The target is a bacterial dTDP-4-dehydrorhamnose 3,5-epimerase.

Target sequence: MIFKEQNIKGVYIITPEPFSDERGSFMRNFCQKEFDDQGIDKEVKQANLSYNKSAYTLRGFHYQLEPFQESKTMTCVDGEIYDVVVDLRKESKTYKKWISTTLNPQNRLSIHIPKGCANAFLTMKNNTLVHYYSSQIYSPNHERGVNYKDPEFNFEWPIQPQIISEKDNNHPFI

Starting minibinder: DEDEEFKELWEAFADESGLKFLNEIARKNGFQLRPVRIRNIRILYIYDKKGDLLQAFIFRDEDERR

In silico complex, binder last:
Amino acid sequence: MIFKEQNIKGVYIITPEPFSDERGSFMRNFCQKEFDDQGIDKEVKQANLSYNKSAYTLRGFHYQLEPFQESKTMTCVDGEIYDVVVDLRKESKTYKKWISTTLNPQNRLSIHIPKGCANAFLTMKNNTLVHYYSSQIYSPNHERGVNYKDPEFNFEWPIQPQIISEKDNNHPFI
Amino acid sequence: DEDEEFKELWEAFADESGLKFLNEIARKNGFQLRPVRIRNIRILYIYDKKGDLLQAFIFRDEDERR
């Protein structure tokens, strides 16, 4: 796997090294040793699949507070997402900065989101399937969000989200 | 060498008998394999005997169009 650190410290775009033939392709999606050698959180407490029936579904922004901070590694295994990561680390040189990445089966990219950052994605196709690892279990009392409309960040979305949970639509502005 | 290892995983995971063979080898060496299948996507998780995730692979079958 090839790891490229982004302009937010600890955020990585991970490019697999796939093998392909006429039947399809396969790729290594996680390797504990490669993550550890790169200094990326190698802990995986959960591996999840998120099914999204409709295009233009927004999920996030999500993060968890200490001591239940989580790192995530996210891959779009079917369909397409526009993924946004925002830096919420107050001591970071990139505090409140964000990056966006398109993830799909054709580019095979994964994104690693370190502790202290929040993540959201917007589905760009129907029946989108997102796979992700989390270094931490879900803790409802520690879960927080960032509103996708919060003017402090000036997030850019390729299209207006059409499906959003009540919770995600009502995250407070900072 | 890693390419040969990946090719062996691909061939073995392509059918049920190959997966049974991999499970037998894994069990003898103290590893656990967990396959997941959804649509044309297969995910193989490899755990050590302590339950830590060591590796995971994504296999994507392509539709026959030719």

All structures and effects on binding described here were computed, not measured in an experiment.

Step 1 changed the binder by E2D, K7Y, R39I and L53V, and scored below the baseline, the best design so far. Loop residue Arg39 had formed a salt bridge with target Asp78 and touched Tyr51 and Asn127; isoleucine kept none of this. The shorter Val53 no longer reached target Tyr133, and Asp2 lost the salt bridge to Arg28. Tyr7 gained packing on target Phe26, apparently too little to compensate.

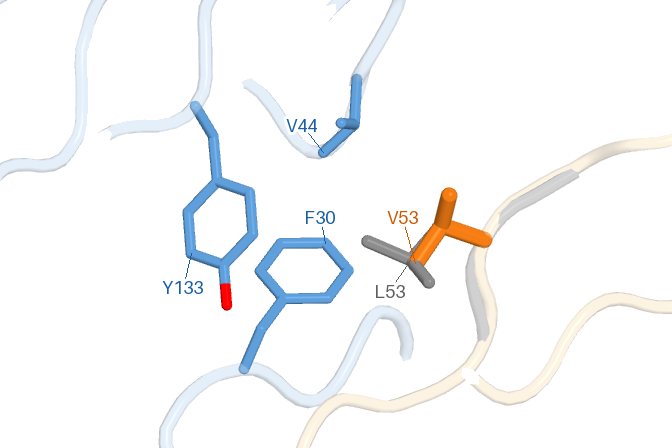
L53V beside target Phe30, Val44 and Tyr133, with the old side chain gray, the new orange and the target blue. Dashes in these pictures mark polar contacts in a single prediction; the description keeps to bonds found in a majority of the models.

Step 2, with Y45K, L53M, L54M and A56Y, scored far below the baseline. No reliable complex was predicted. Binder Tyr45 had hydrogen-bonded to target His131, while Ala56, in the third strand, had paired its backbone with Asn29 and Phe30. Losing one ring or crowding in another could have been responsible.

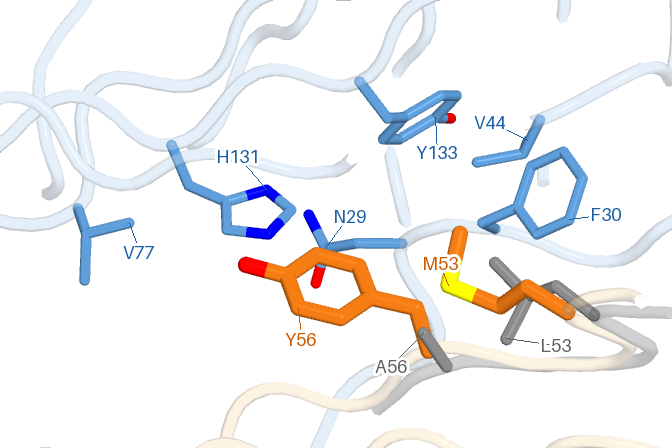
A56Y and L53M near target Asn29, Phe30, Val44 and Tyr133.

In step 3, L53M and E62A left the score about level. Met53 covered target Phe30, Val44 and Tyr133 as leucine had, suggesting that a long nonpolar side chain suited this patch. Ala62 retained the loop's backbone bond to target Arg23, which needed no glutamate.

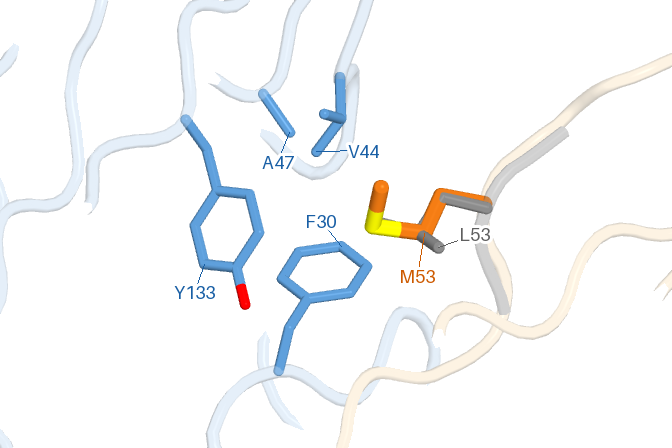
L53M with target Phe30, Val44, Ala47 and Tyr133.

F6L and E62K, in step 4, roughly matched the baseline. In the binder's first helix, Leu6 kept contact with target Phe26 but not Arg28. Lys62 preserved the backbone bond to target Arg23 despite the reversed charge.

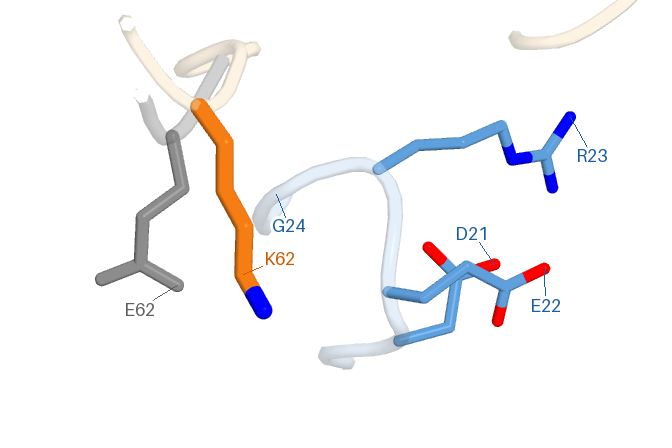
E62K beside target Asp21, Glu22, Arg23 and Gly24.

Step 5 paired Y45F with L53Q and was inferior by the score. Phe45, in the second strand, still packed on target Ala47 and His131 but lacked the hydroxyl to bond with the histidine. Gln53 put a polar amide against the hydrophobic patch around target Phe30. Either could explain the decline.

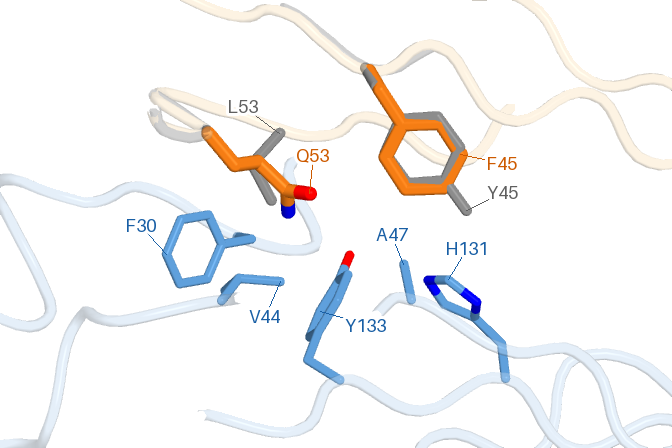
L53Q and Y45F with target Phe30, Val44, Ala47, His131 and Tyr133.

With E11K and A56Y, step 6 scored far below the baseline. Its placement on the target was uncertain. Binder Glu11 had formed a salt bridge with target Arg23, which lysine could repel. However, Tyr56 had now accompanied two large drops, hinting that its ring did not fit.

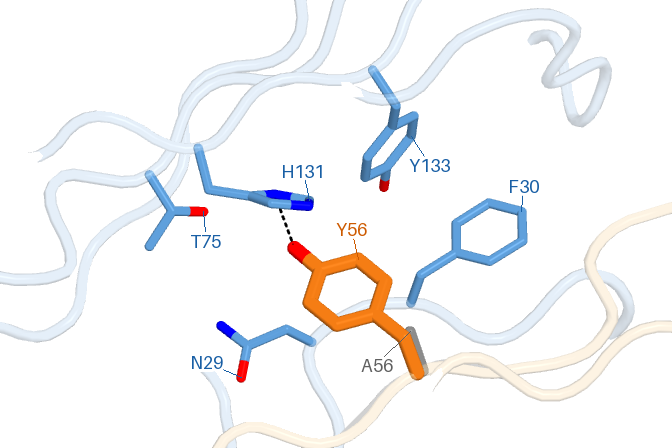
A56Y among target Asn29, Phe30, His131 and Tyr133.

Step 7 introduced I58T and R60L and scored below the baseline. Both third-strand positions kept their backbone bonds. Thr58 traded packing on target Met27 and Asn29 for a hydrogen bond to Asn29, while Leu60 gave up arginine's contacts with Val77, Asp78 and Pro105. The two effects could not be separated.

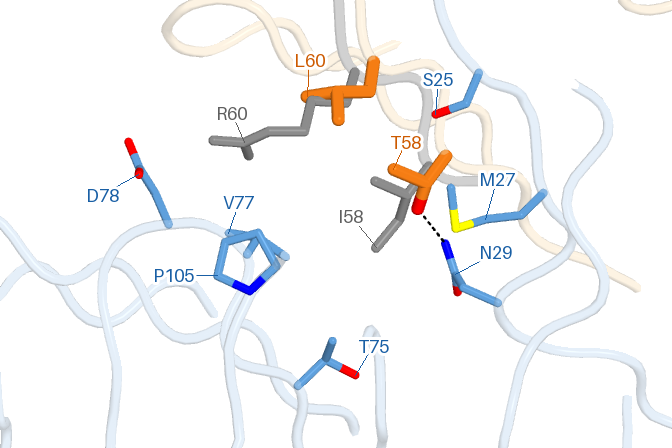
R60L and I58T near target Ser25, Met27, Asn29, Val77 and Asp78.

The score held about steady in step 8, after E2I, K7A, F57Y and R60H. Tyr57 packed on target Phe26 and Arg28 like its predecessor, and Ala7, like lysine, made no lasting contact. Ile2 and His60 lost the salt bridges to target Arg28 and Asp78, respectively, so these seemed dispensable. His60 still bonded to the backbone of target Val77.

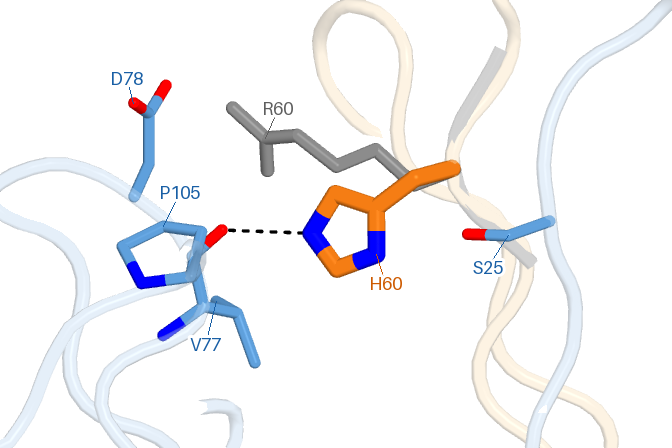
R60H with target Ser25, Val77, Asp78 and Pro105.

Step 9 combined K7G, R39Y, L54I and Q55S, and proved inferior by the score. Tyr39, like isoleucine earlier, replaced none of arginine's contacts. Ser55 bonded to the backbone of target Phe30 instead of reaching Arg28 and Cys31, while Ile54 stayed paired with Gln32. Gly7 may also have loosened the binder's helix.

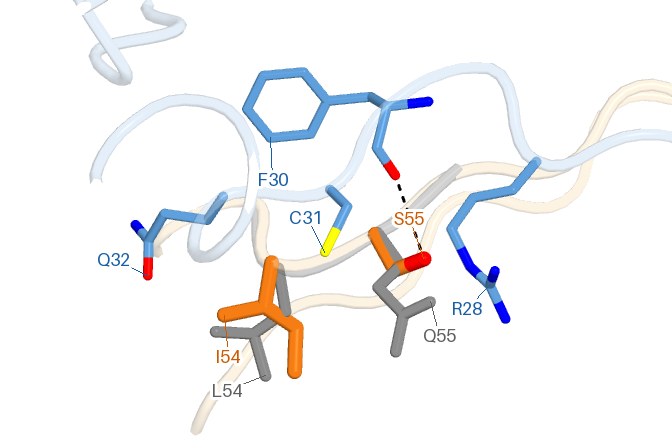
Q55S and L54I along target Arg28, Phe30, Cys31 and Gln32.

Step 10, carrying K7I, L53V, Q55N and F59Y, scored below the baseline. Asn55 and Tyr59 preserved their predecessors' contacts, and Ile7 stayed clear of the target. Val53 again fell short of target Tyr133, making its reduced reach a plausible cause.

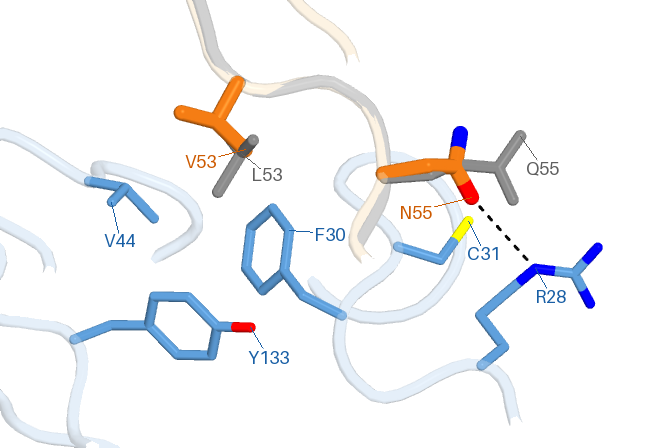
L53V and Q55N near target Arg28, Phe30, Cys31, Val44 and Tyr133.

L54F and E62R made little difference to the score in step 11. Phe54 kept the backbone pairing with target Gln32. Arg62 stayed paired with target Arg23 and added a bond to the backbone of Glu22. Both positions appeared to work mainly through their main chains.

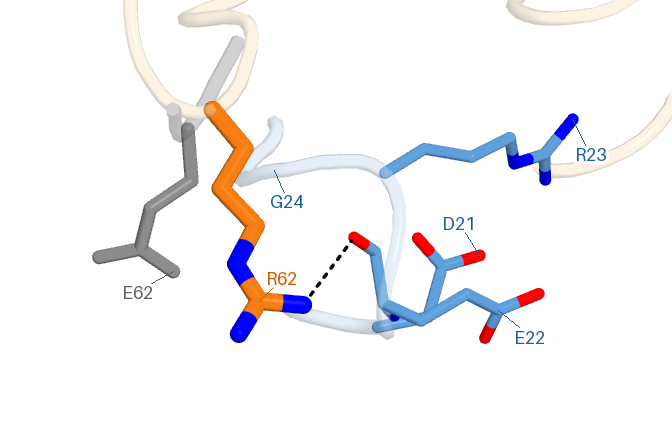
E62R beside target Asp21, Glu22, Arg23 and Gly24.

Step 12 brought I41V, I43R, D61N and E62G, and was far inferior by the score. The prediction gave no dependable arrangement. In the second strand, Ile41 had packed on target Val77 and Asp78, and Ile43 on His131. Burying a charge at position 43 may have been costly, though none of the changes was tested alone.

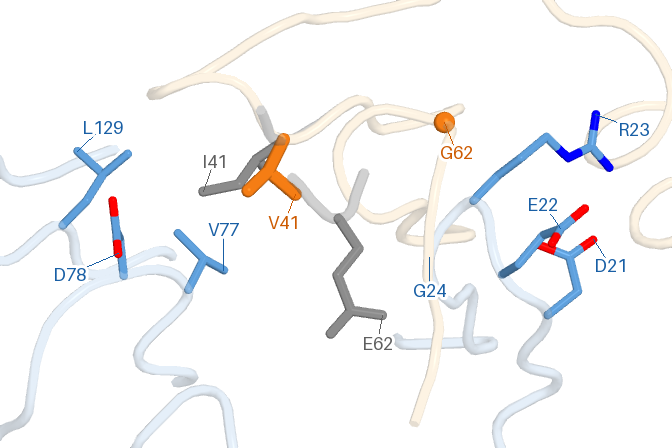
E62G and I41V, overlaid on the earlier design's pose, near target Arg23, Gly24, Val77 and Asp78.

In step 13, I43V and F59V scored below the baseline. Val43 only grazed target His131. Val59 still met target Phe26, and binder Leu9 and Phe13 now touched that ring too, but the smaller side chains probably filled the interface less well.

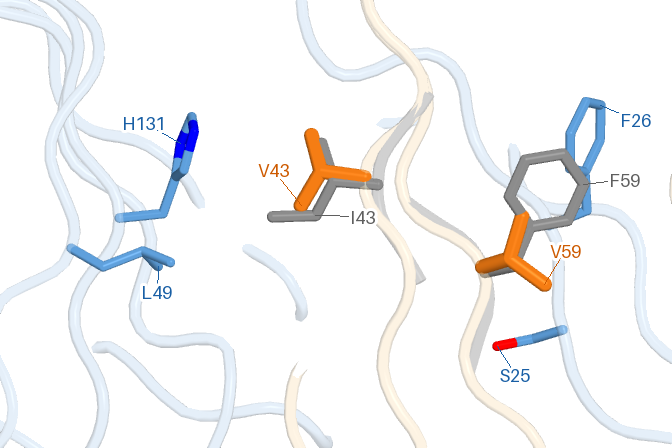
F59V and I43V with target Ser25, Phe26, Leu49 and His131.

L54F, A56P, F59Y and E62K put step 14 far below the baseline in score. No convincing complex emerged. Proline lacks the amide hydrogen used in strand pairing, so Pro56 probably disrupted the backbone bonds to target Asn29 and Phe30. The other changes had each appeared earlier without so large a drop.

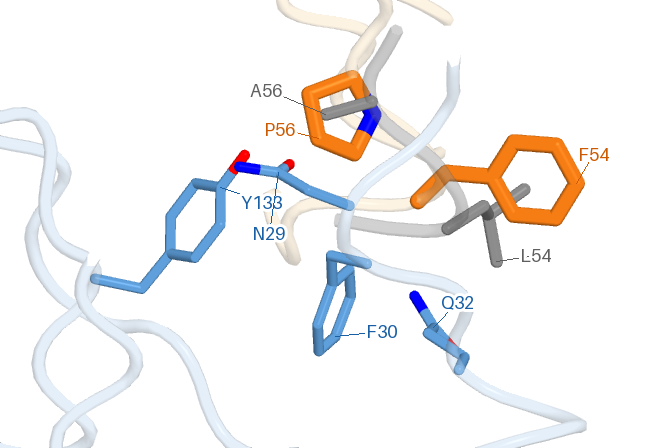
A56P and L54F near target Asn29, Phe30, Gln32 and Tyr133.

Step 15 tried W10M, I43Y, Q55K and E62L, and was far inferior by the score. Its binding mode was unresolved. The helix's Trp10 had covered target Asp21, Arg23, Gly24 and Phe26. Lys55 might have repelled target Arg28, or Tyr43 crowded His131, but no contacts were available to decide.

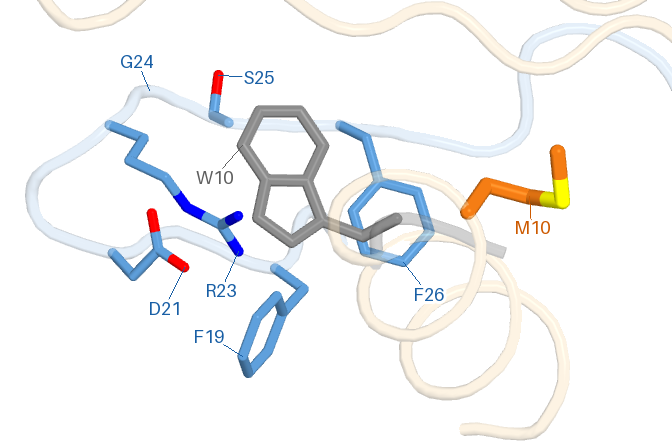
W10M, overlaid on the earlier design's pose, near target Phe19, Asp21, Arg23 and Phe26.

Step 16, with W10R, A56L, R60I and E64K, scored above the baseline and replaced it. Leu56 kept alanine's backbone bonds and added packing on target Asn29, Phe30, His131 and Tyr133. It plausibly filled a space that could not accommodate tyrosine's rigid ring, although it was never tested alone. Ile60 exchanged arginine's side-chain contacts for packing on target Met27, Arg10 lay against Phe19 and Phe26, and Lys64 made no stable contact. The gain came despite the loss of binder Glu11's salt bridge and Ile43's contact with target His131.

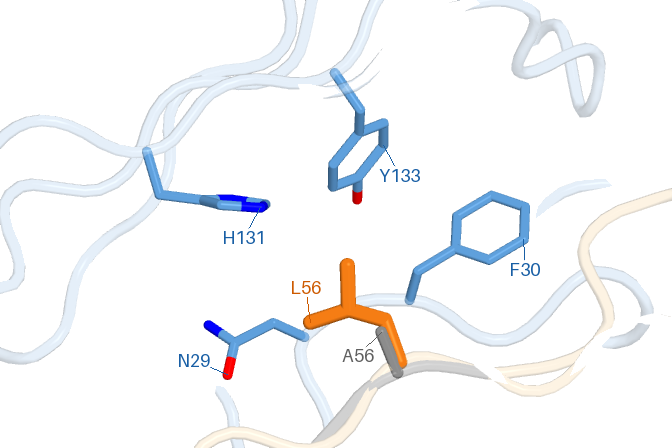
A56L among target Asn29, Phe30, His131 and Tyr133.

Step 17 added D61S and E62N to this new baseline, was superior by the score, and was kept. Ser61 gave up aspartate's salt bridge to target Arg23, but binder Asp15 formed one instead. Asn62 retained the backbone pairing, packed on target Arg23 and Gly24, and bonded to the backbone of Glu22. Arg62 had made that bond without benefit, so it was unlikely to explain the gain alone.

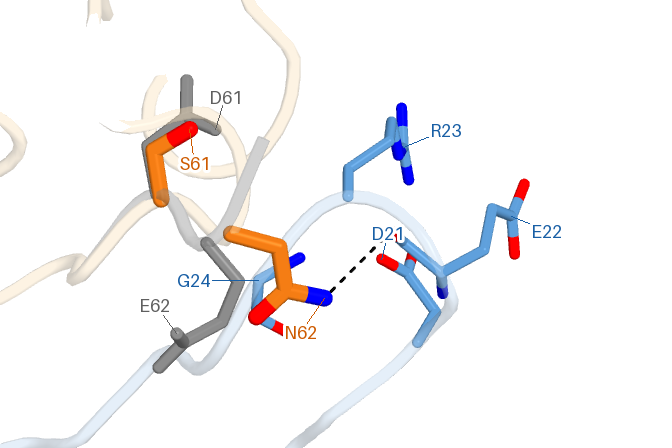
E62N and D61S beside target Asp21, Glu22, Arg23 and Gly24.

The best design overall carried W10R, A56L, R60I, D61S, E62N and E64K. It scored far above the start and had a confidently predicted interface.

Final sequence: DEDEEFKELREAFADESGLKFLNEIARKNGFQLRPVRIRNIRILYIYDKKGDLLQLFIFISNDKRR

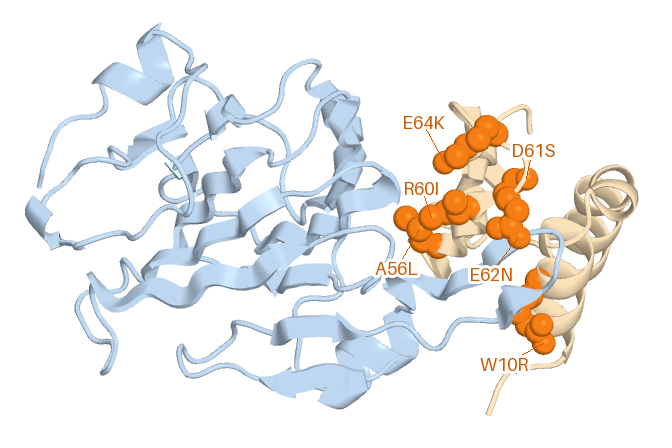
The final complex, with the target pale blue, the binder pale orange and the changed side chains as orange spheres.

For this target, the predictions favored a binder strand and adjoining loop, spanning positions 54 to 62, paired by backbone bonds with the target from Gln32 to Arg23. Along it, they favored leucine at 56, isoleucine at 58 against target Met27, and aromatic rings at 57 and 59 around target Phe26. Nearby, the preferred residues were leucine or methionine at 53, isoleucine at 41 and 43, tyrosine at 45 for target His131, and arginine at 39 for target Asp78. Positions 54 and 62 tolerated varied side chains, and 60 needed no charge. Designs with tyrosine or proline at 56, or arginine or tyrosine at 43, fared worst, and those with valine or glutamine at 53, or without Arg39, also declined. The predictions argued against these choices, though each was tested only alongside other changes.